A glycine, the one residue with no side chain to shield its backbone, sits in a loop of the site that this antibody Fv is modelled to bind on the putative toxin Rv3098A/RVBD_3098A of Mycobacterium tuberculosis. The site's strands add a mix of charged, polar and hydrophobic side chains.

Target sequence: MVIRGAVYRVDFGDAKRGHEQRGRRYAVVISPGSMPWSVVTVVPTSTSAQPAVFRPELEVMGTKTRFLVDQIRTIGIVYVHGDPVDYLDRDQMAKVEHAVARYLGL

Starting antibody: VH: QVQLVQSGAEVKKPGASVKVSCKASGYTFTSHVIHWVRQAPGQGLEWMGYIDPDKGKAKYNEKFKGKATMTSDTSASTAYMELSSLRSDDTAVYYCARFDLDLFGFAYWGQGTTVTVSS VL: DIVMTQSPSTLSASVGDRVTITCKASQSIDSELAWYQQKPGKAPKLLISDASKRQSGVPSRFSGSGSGTEFTLTISSLQPDDFATYFCQQMLLGVSTFGQGTKLEIK

The two are predicted to dock like this:
Amino acid sequence: MVIRGAVYRVDFGDAKRGHEQRGRRYAVVISPGSMPWSVVTVVPTSTSAQPAVFRPELEVMGTKTRFLVDQIRTIGIVYVHGDPVDYLDRDQMAKVEHAVARYLGL
Amino acid sequence: QVQLVQSGAEVKKPGASVKVSCKASGYTFTSHVIHWVRQAPGQGLEWMGYIDPDKGKAKYNEKFKGKATMTSDTSASTAYMELSSLRSDDTAVYYCARFDLDLFGFAYWGQGTTVTVSS
Amino acid sequence: DIVMTQSPSTLSASVGDRVTITCKASQSIDSELAWYQQKPGKAPKLLISDASKRQSGVPSRFSGSGSGTEFTLTISSLQPDDFATYFCQQMLLGVSTFGQGTKLEIK
């Protein structure tokens, strides 16, 4: 089962649809906890992605990385590997949540 | 060409303090945190914590809370680690290092600063 | 904290030998493990990341394997330059821990 606000190693596969993240990456789970249907919505991270107002730069796993809200995606839980590698605290999650709301026009 | 260059060796008496510097070059200083790792003579590596130079916020290994203070000066691209109330068992080499998430490891290290506390 | 335990603490071997160093984590770290080489008076050098990914410039005689809680570093044919101390390391939850080290000495 996955934990909202936890950062996991995620396999996005080899599908290419422009500039979105592919392969092995890290992502934060932003959807509610486990569901019977085994999908989760995640925000991927990147240390090399260009800055944007929708890409909060936060400290995780002893480094700074950008949370790519503009590449938010829902994936099967089978592509979430292992236990959490880190967790976002309340303030960090609030920044990601705010960026998601703005990006989606909520 | 990321480089971390540390200040020179220090000899201190018990009860004194010492401030070790780590000057970064070859990248945007505020884009990465700087970690500190110590190595006592003949011993292994021990992670002490890190400083986020953008926010001025440090995270400490619990063992070193109250002993170490990690700071930075963004205008000088320099991280600092200060050790207070020195004891002889604080004698060690102190390294600064940058952890790269893409490499999942400490890819860049300073040359080390030897701190000797003579009783 | 996740405790990293290396074995052996000291290993004596000859040039040309195959050696294996083991690192055990107190809980699963999947493949999020790094190996370092350190020579006297020098900073550690990153050899292997992600349990098995050899860093650029690291000779192919170095290989890493394992996942979960048990990991190995193997040197397939020791060279004189390989006599050093080796450390494993993890950084889960923003807290780093190193193994206590394995000193590889010439027999």
């Amino acid at each position: 089962m996955v934990i909202r606000g936890a950062v996991y190693r995620v396999d996005f596969g080899d599908a290419k649809r422009g500039h979105e993240q592919r392969g092995r990456r890290y992502a934060v789970v932003i959807s509610p906890g486990s569901m019977p249907w085994s999908v989760v919505t995640v925000v991927p991270t990147s240390t090399s992605a260009q800055p944007a107002v929708f890409r909060p730069e936060l400290e995780v796993m002893g480094t700074k990385t950008r949370f790519l809200v503009d590449q938010i995606r829902t994936i099967g839980i089978v592509y979430v590997h292992g236990d959490p590698v880190d967790y976002l605290d309340r303030d960090q999650m609030a920044k990601v949540e705010h960026a998601v709301a703005r990006y989606l026009g909520l | 060409q990321v480089q971390l260059v540390q200040s020179g060796a220090e000899v201190k008496k018990p009860g004194a303090s010492v401030k070790v510097s780590c000057k970064a070059s070859g990248y945007t200083f505020t884009s990465h945190v700087i970690h500190w790792v110590r190595q006592a003579p003949g011993q292994g590596l021990e992670w002490m914590g890190y400083i986020d130079p953008d926010k001025g916020k440090a995270k400490y290994n619990e063992k070193f809370k109250g002993k170490a203070t990690m700071t930075s000066d963004t205008s000088a691209s320099t991280a600092y680690m200060e050790l207070s109330s020195l004891r002889s068992d604080d004698t060690a080499v102190y390294y600064c290092a940058r952890f790269d998430l893409d490499l999942f490891g400490f890819a860049y290290w300073g040359q080390g600063t030897t701190v000797t506390v003579s009783s | 904290d996740i405790v990293m335990t290396q074995s052996p603490s000291t290993l004596s071997a000859s040039v040309g030998d195959r050696v294996t160093i083991t690192c055990k984590a107190s809980q699963s770290i999947d493949s999020e493990l790094a190996w370092y080489q350190q020579k006297p008076g020098k900073a550690p050098k990153l050899l292997i990341s992600d349990a098995s990914k050899r860093q650029s410039g690291v000779p192919s005689r170095f290989s890493g394997s394992g996942s979960g809680t048990e990991f190995t570093l193997t040197i397939s044919s020791l060279q004189p330059d390989d006599f050093a101390t080796y450390f494993c390391q993890q950084m889960l939850l923003g807290v780093s821990t190193f193994g206590q080290g394995t000193k590889l000495e010439i027999k």

All structures here are computed, and every verdict on binding comes from a predicted interface, with nothing measured. Residues are numbered sequentially along each chain. Each design is made from, and compared with, the best so far, called the working design.

## Design 1: CDR-H1 and CDR-L3

Heavy-chain H35L/light-chain L92W is predicted to be deleterious, so the starting antibody stays. Heavy-chain H35 rests on the loop glycine, target G62, and hydrogen-bonds to its backbone, while light-chain L92 lies against target V85. Leucine's side chain cannot make that hydrogen bond, a plausible cost, but the new pose is too uncertain to blame either swap.

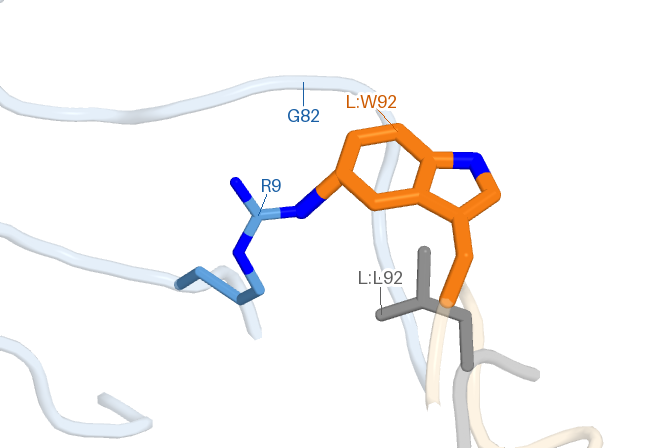
Light-chain L92W near target R9 and G82, with the old side chain gray, the new one orange and target residues blue. Each close-up shows one of several predicted models, with close polar atoms joined by dashes; the discussion ignores those that don't recur across predictions.

## Design 2: neighbors in CDR-L1

Light-chain S31W/E32V ranks lower and is dropped. Light-chain S31 hydrogen-bonds to target R9, and its neighbor E32 forms salt bridges with target R9 and R24 plus a hydrogen bond to Y26. The model cannot place the variant reliably, but two hydrophobic side chains are probably poor partners for this arginine pair.

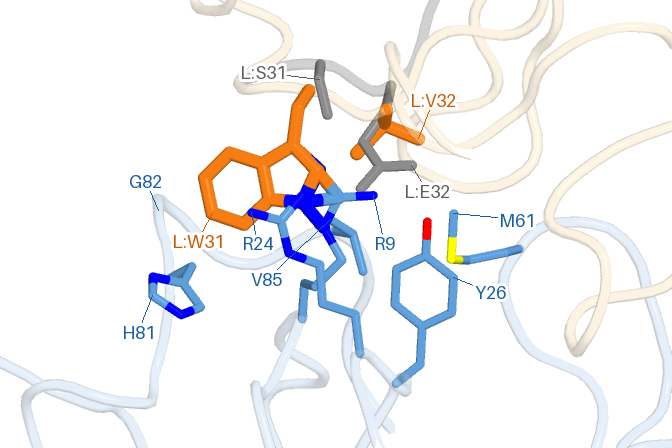
Light-chain S31W/E32V with target R9, R24, Y26 and V85.

## Design 3: neighbors in CDR-L3

With light-chain L92Y/L93G, the antibody is less likely to bind, by the model, and neither swap is kept. The two leucines cover target V85, D86 and Y87, and light-chain L93 shares a backbone hydrogen bond with target V85. Glycine would give up side-chain packing and might loosen that backbone, though no dependable pose emerges to show it.

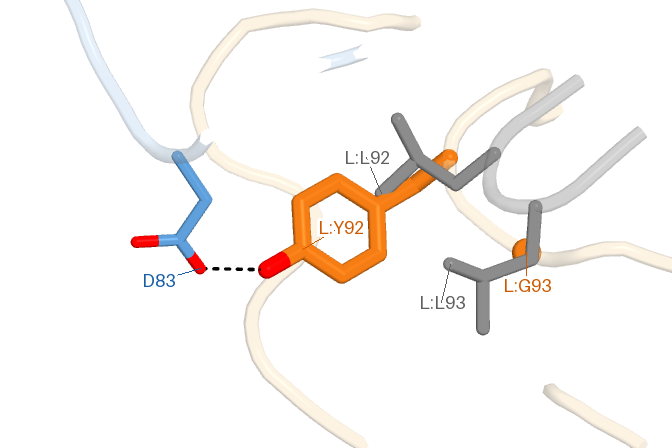
Light-chain L92Y/L93G with target D83.

## Design 4: both CDR3 loops

Heavy-chain L101R/light-chain G94I is predicted to be neutral, leaving the working design unchanged. Heavy-chain L101 nestles among target Y26, T47, M61 and T63, while light-chain G94 only grazes the target. Putting a charge in place of a well-packed leucine looks costly, yet the ranking hardly moves. With the new pose unresolved, the contacts do not explain why.

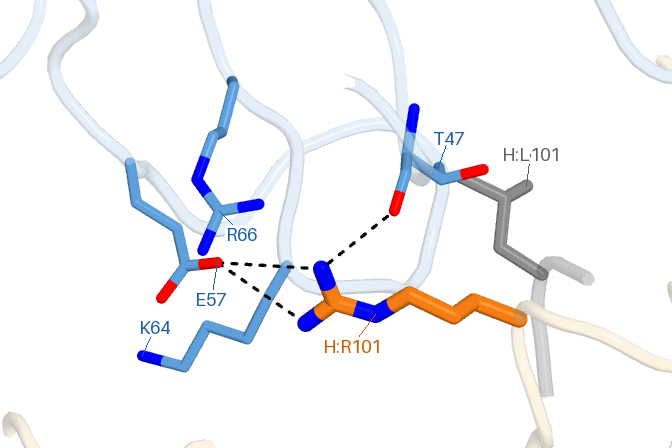
Heavy-chain L101R with target T47, E57, K64 and R66.

## Design 5: the CDR-L3 leucines

Light-chain L92M/L93R ranks higher and becomes the working design. Methionine takes over the packing on target V85, and arginine keeps both the backbone hydrogen bond to it and the contact with target D86 and Y87. The partners are unchanged, so they offer no clear explanation. Flexible side chains may fit this strand better, or arginine may benefit from the nearby acid.

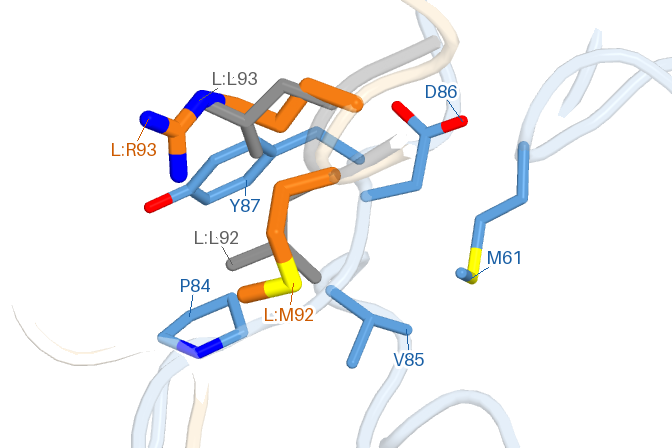
Light-chain L92M/L93R with target M61, V85, D86 and Y87.

## Design 6: CDR-H2 and CDR-H3

Heavy-chain Y50L/D102N is predicted to be strongly deleterious and is discarded. Heavy-chain Y50 leans on target E59 and hydrogen-bonds to it, while heavy-chain D102 hydrogen-bonds to target T47. Leucine lacks both ring and hydroxyl, whereas asparagine loses the charge but can still hydrogen-bond. That casts suspicion on Y50L, although the swaps are not separated and the pose is uncertain.

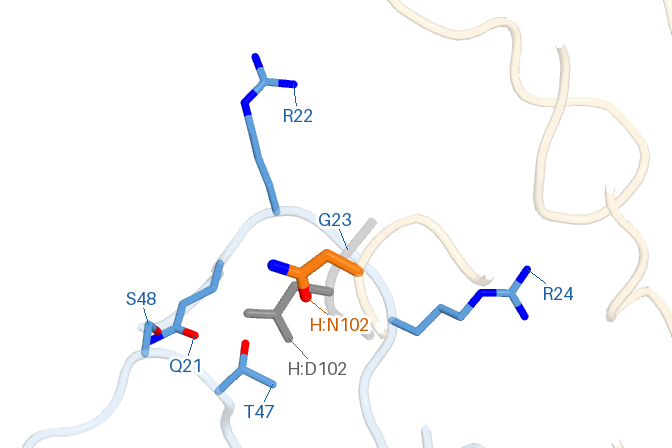
Heavy-chain D102N with target R22, R24, T47 and S48.

## Design 7: a ring in CDR-L3

Light-chain R93F alone ranks about the same and is not adopted. Phenylalanine preserves the backbone hydrogen bond and widens the packing to span target P84 through Y87. Smaller contacts come and go elsewhere: light-chain S31 gains a hydrogen bond to target R24, while light-chain D30 loses one to the target D83 backbone. These changes may cancel.

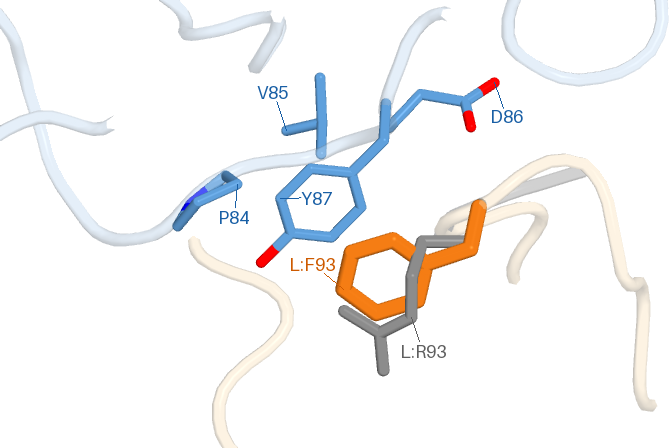
Light-chain R93F with target P84, V85, D86 and Y87.

## Design 8: glutamine and tryptophan

Heavy-chain S31Q/light-chain M92W is predicted to be neutral, and the working design stands. Glutamine, like serine, only brushes the target. Tryptophan reaches beyond target V85 to D83 and P84, so more contact need not mean a higher rank. Its acceptance here hints that heavy-chain H35L is the liability in design 1, though the backgrounds differ.

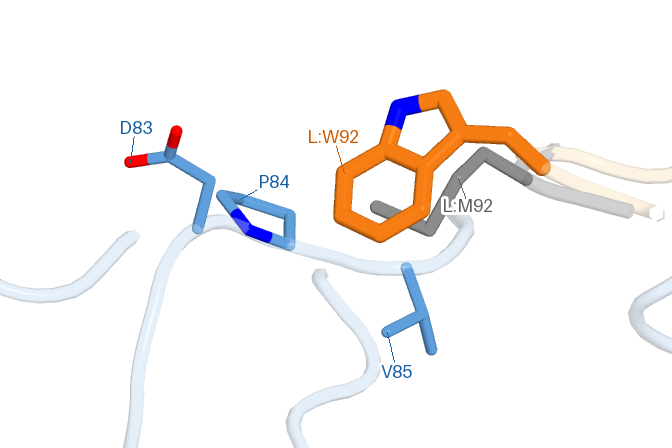
Light-chain M92W with target D83, P84 and V85.

## Design 9: leucine and phenylalanine

Heavy-chain V33L/light-chain R93F is more likely to bind, by the model, and both swaps carry forward. Where valine only skims target E59, G62, T63 and K64, the longer leucine settles against them. Phenylalanine retains arginine's contacts and adds packing on target V85. Because R93F alone is neutral in the same background, the gain probably depends on V33L filling space beside the glycine loop, by itself or together with the ring.

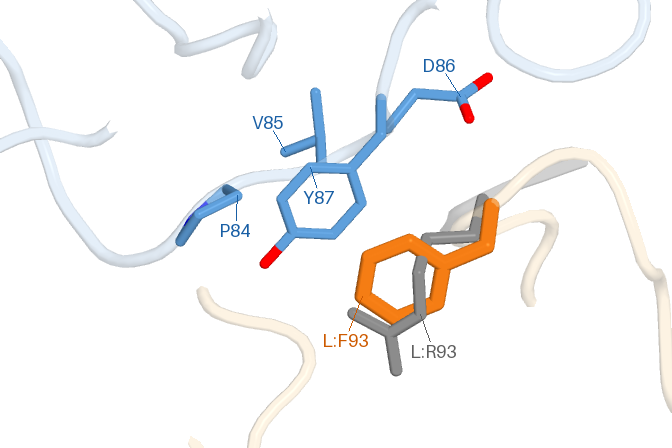
Light-chain R93F beside target P84, V85, D86 and Y87.

## Design 10: a ring in CDR-H1

Heavy-chain S31W ranks slightly higher and gives the next working design. Serine scarcely reaches target K64, whereas tryptophan spreads across target E57, K64, T65 and R66. A broad ring can lie on the hydrocarbon stems of charged side chains, which may account for the small gain.

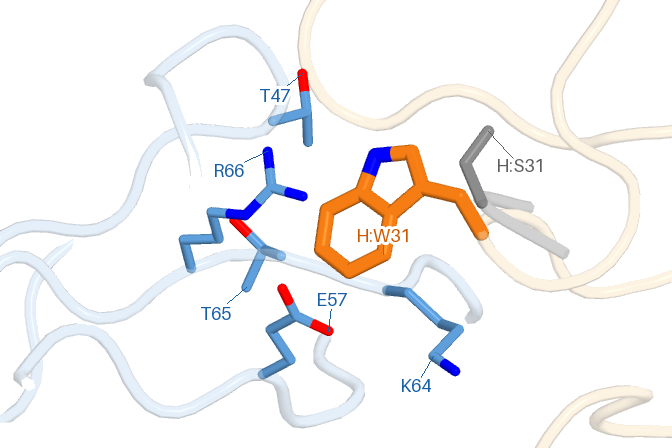
Heavy-chain S31W with target E57, K64, T65 and R66.

## Design 11: CDR-H2 and CDR-L1

Heavy-chain Y50N/light-chain E32V ranks far lower and is set aside. The short asparagine loses tyrosine's hydrogen bond and packing with target E59. Valine still touches target M61 and V85 but gives up glutamate's salt bridge to target R9 and hydrogen bond to Y26. Together with designs 2 and 6, this suggests that these polar contacts matter, without showing which matters most.

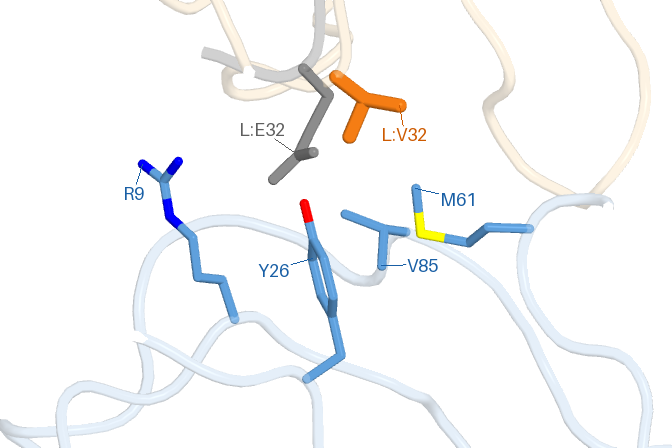
Light-chain E32V with target R9, Y26, M61 and V85.

## Design 12: both CDR1 loops

Heavy-chain W31S/light-chain D30N is predicted to be beneficial and becomes the working design. Restoring serine surrenders the tryptophan's packing. Meanwhile, in place of an aspartate that by now hardly meets the target, asparagine rests on target G82 and D83 and hydrogen-bonds to the latter's backbone.

This antibody differs from design 9 only by light-chain D30N, so that swap earns the credit. Aspartate makes a similar hydrogen bond in the starting model, so the amide's advantage may lie in making it without bringing a negative charge near target D83.

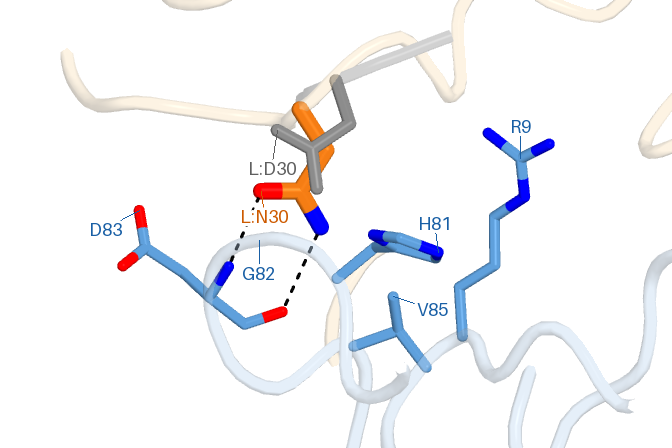
Light-chain D30N with target H81, G82 and D83.

## Design 13: CDR-L1 and CDR-L3

By the model, light-chain E32Y/G94R is far less likely to bind, and it is rejected. In the working design, light-chain E32 hydrogen-bonds to target Y26 and touches V85, while light-chain G94 sits just within reach of target M61, G62 and D86. Either larger side chain could crowd the interface, but there is no trustworthy pose to check.

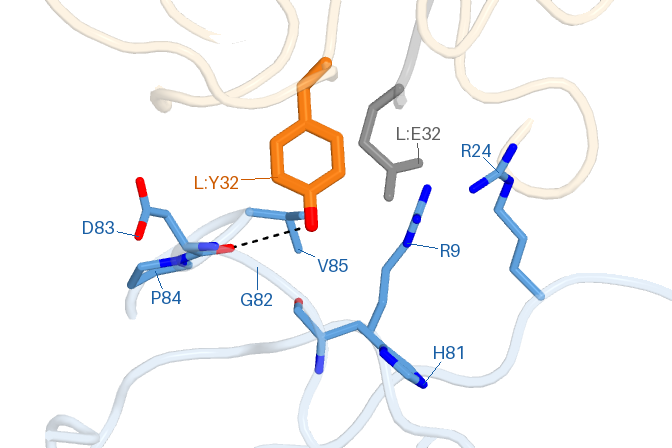
Light-chain E32Y with target R9, R24, D83 and V85.

## Design 14: two tyrosines

Light-chain M91Y/G94Y is predicted to be strongly deleterious and is not kept. Light-chain M91 lies against target G62, and light-chain G94 borders the same loop. The model finds no convincing placement for the variant, and one possibility is that two rings exceed the room beside that loop.

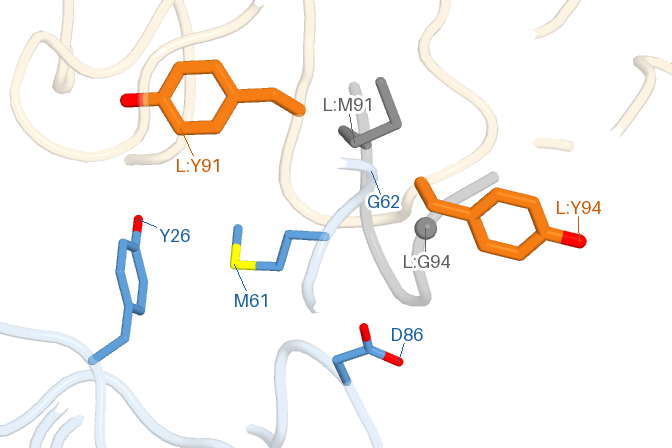
Light-chain M91Y/G94Y with target Y26, M61, G62 and D86.

## Design 15: leucine and valine

Light-chain F93L/G94V ranks far lower, so the working design remains. Light-chain F93 covers target V85 through Y87, and the new contacts cannot be read with confidence. Leucine already serves at this position in the starting antibody, which points toward the loss of light-chain G94, whose small size or backbone freedom may shape the loop. Yet isoleucine there is tolerated in design 4, so any need for glycine would depend on context.

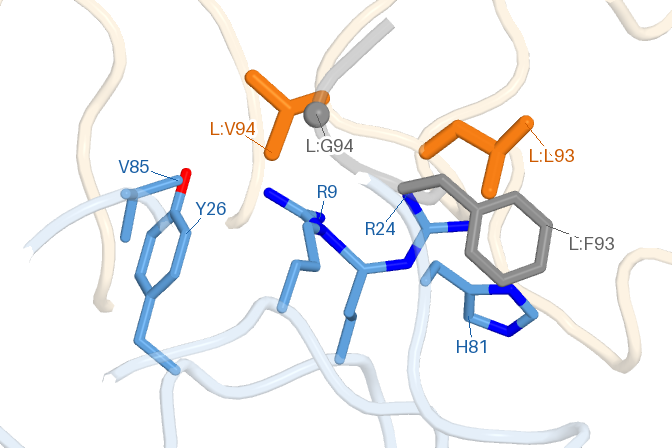
Light-chain F93L/G94V with target R9, R24, Y26 and V85.

## The resulting antibody

Design 12 is the best overall and ranks far higher than the start. It carries heavy-chain V33L and light-chain D30N/L92M/L93F.

Final sequence: VH: QVQLVQSGAEVKKPGASVKVSCKASGYTFTSHLIHWVRQAPGQGLEWMGYIDPDKGKAKYNEKFKGKATMTSDTSASTAYMELSSLRSDDTAVYYCARFDLDLFGFAYWGQGTTVTVSS VL: DIVMTQSPSTLSASVGDRVTITCKASQSINSELAWYQQKPGKAPKLLISDASKRQSGVPSRFSGSGSGTEFTLTISSLQPDDFATYFCQQMMFGVSTFGQGTKLEIK

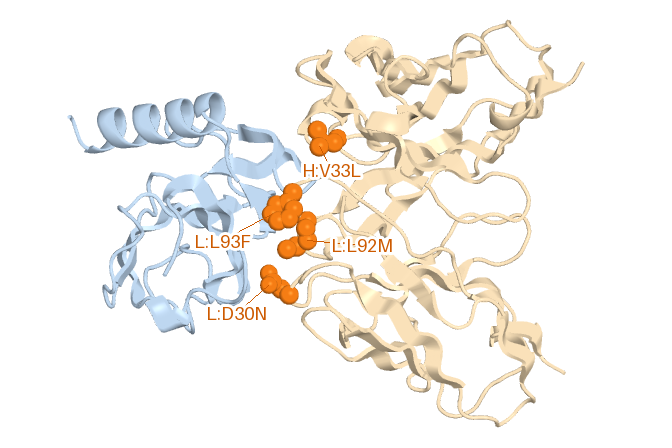
The whole final complex, with the target pale blue, the antibody pale orange and side chains that differ from the start as orange spheres.

## What the target asks of a binder

Around the target's G62 loop, the predictions favor close packing by medium-sized side chains: leucine at heavy-chain 33, methionine at light-chain 91, and a histidine at heavy-chain 35 to hydrogen-bond to the exposed backbone. Heavy-chain L101 packs here too, but may be replaceable.

Along target V85 to Y87, they favor a backbone hydrogen bond from light-chain 93 and a side chain long enough to cover the strand, with arginine and phenylalanine ranking alike. Light-chain 92 accommodates methionine or tryptophan. Beside acidic target D83, light-chain 30 does better as a neutral amide.

The favored designs also retain their polar partners: heavy-chain Y50 near target E59, heavy-chain D52 and D54 for target K64, and light-chain E32 and D50 for the target's R9, R24 and Y26 patch. The predictions argue against replacing heavy-chain Y50 or light-chain E32, and for caution in enlarging light-chain G94, although each of these warnings rests on paired swaps.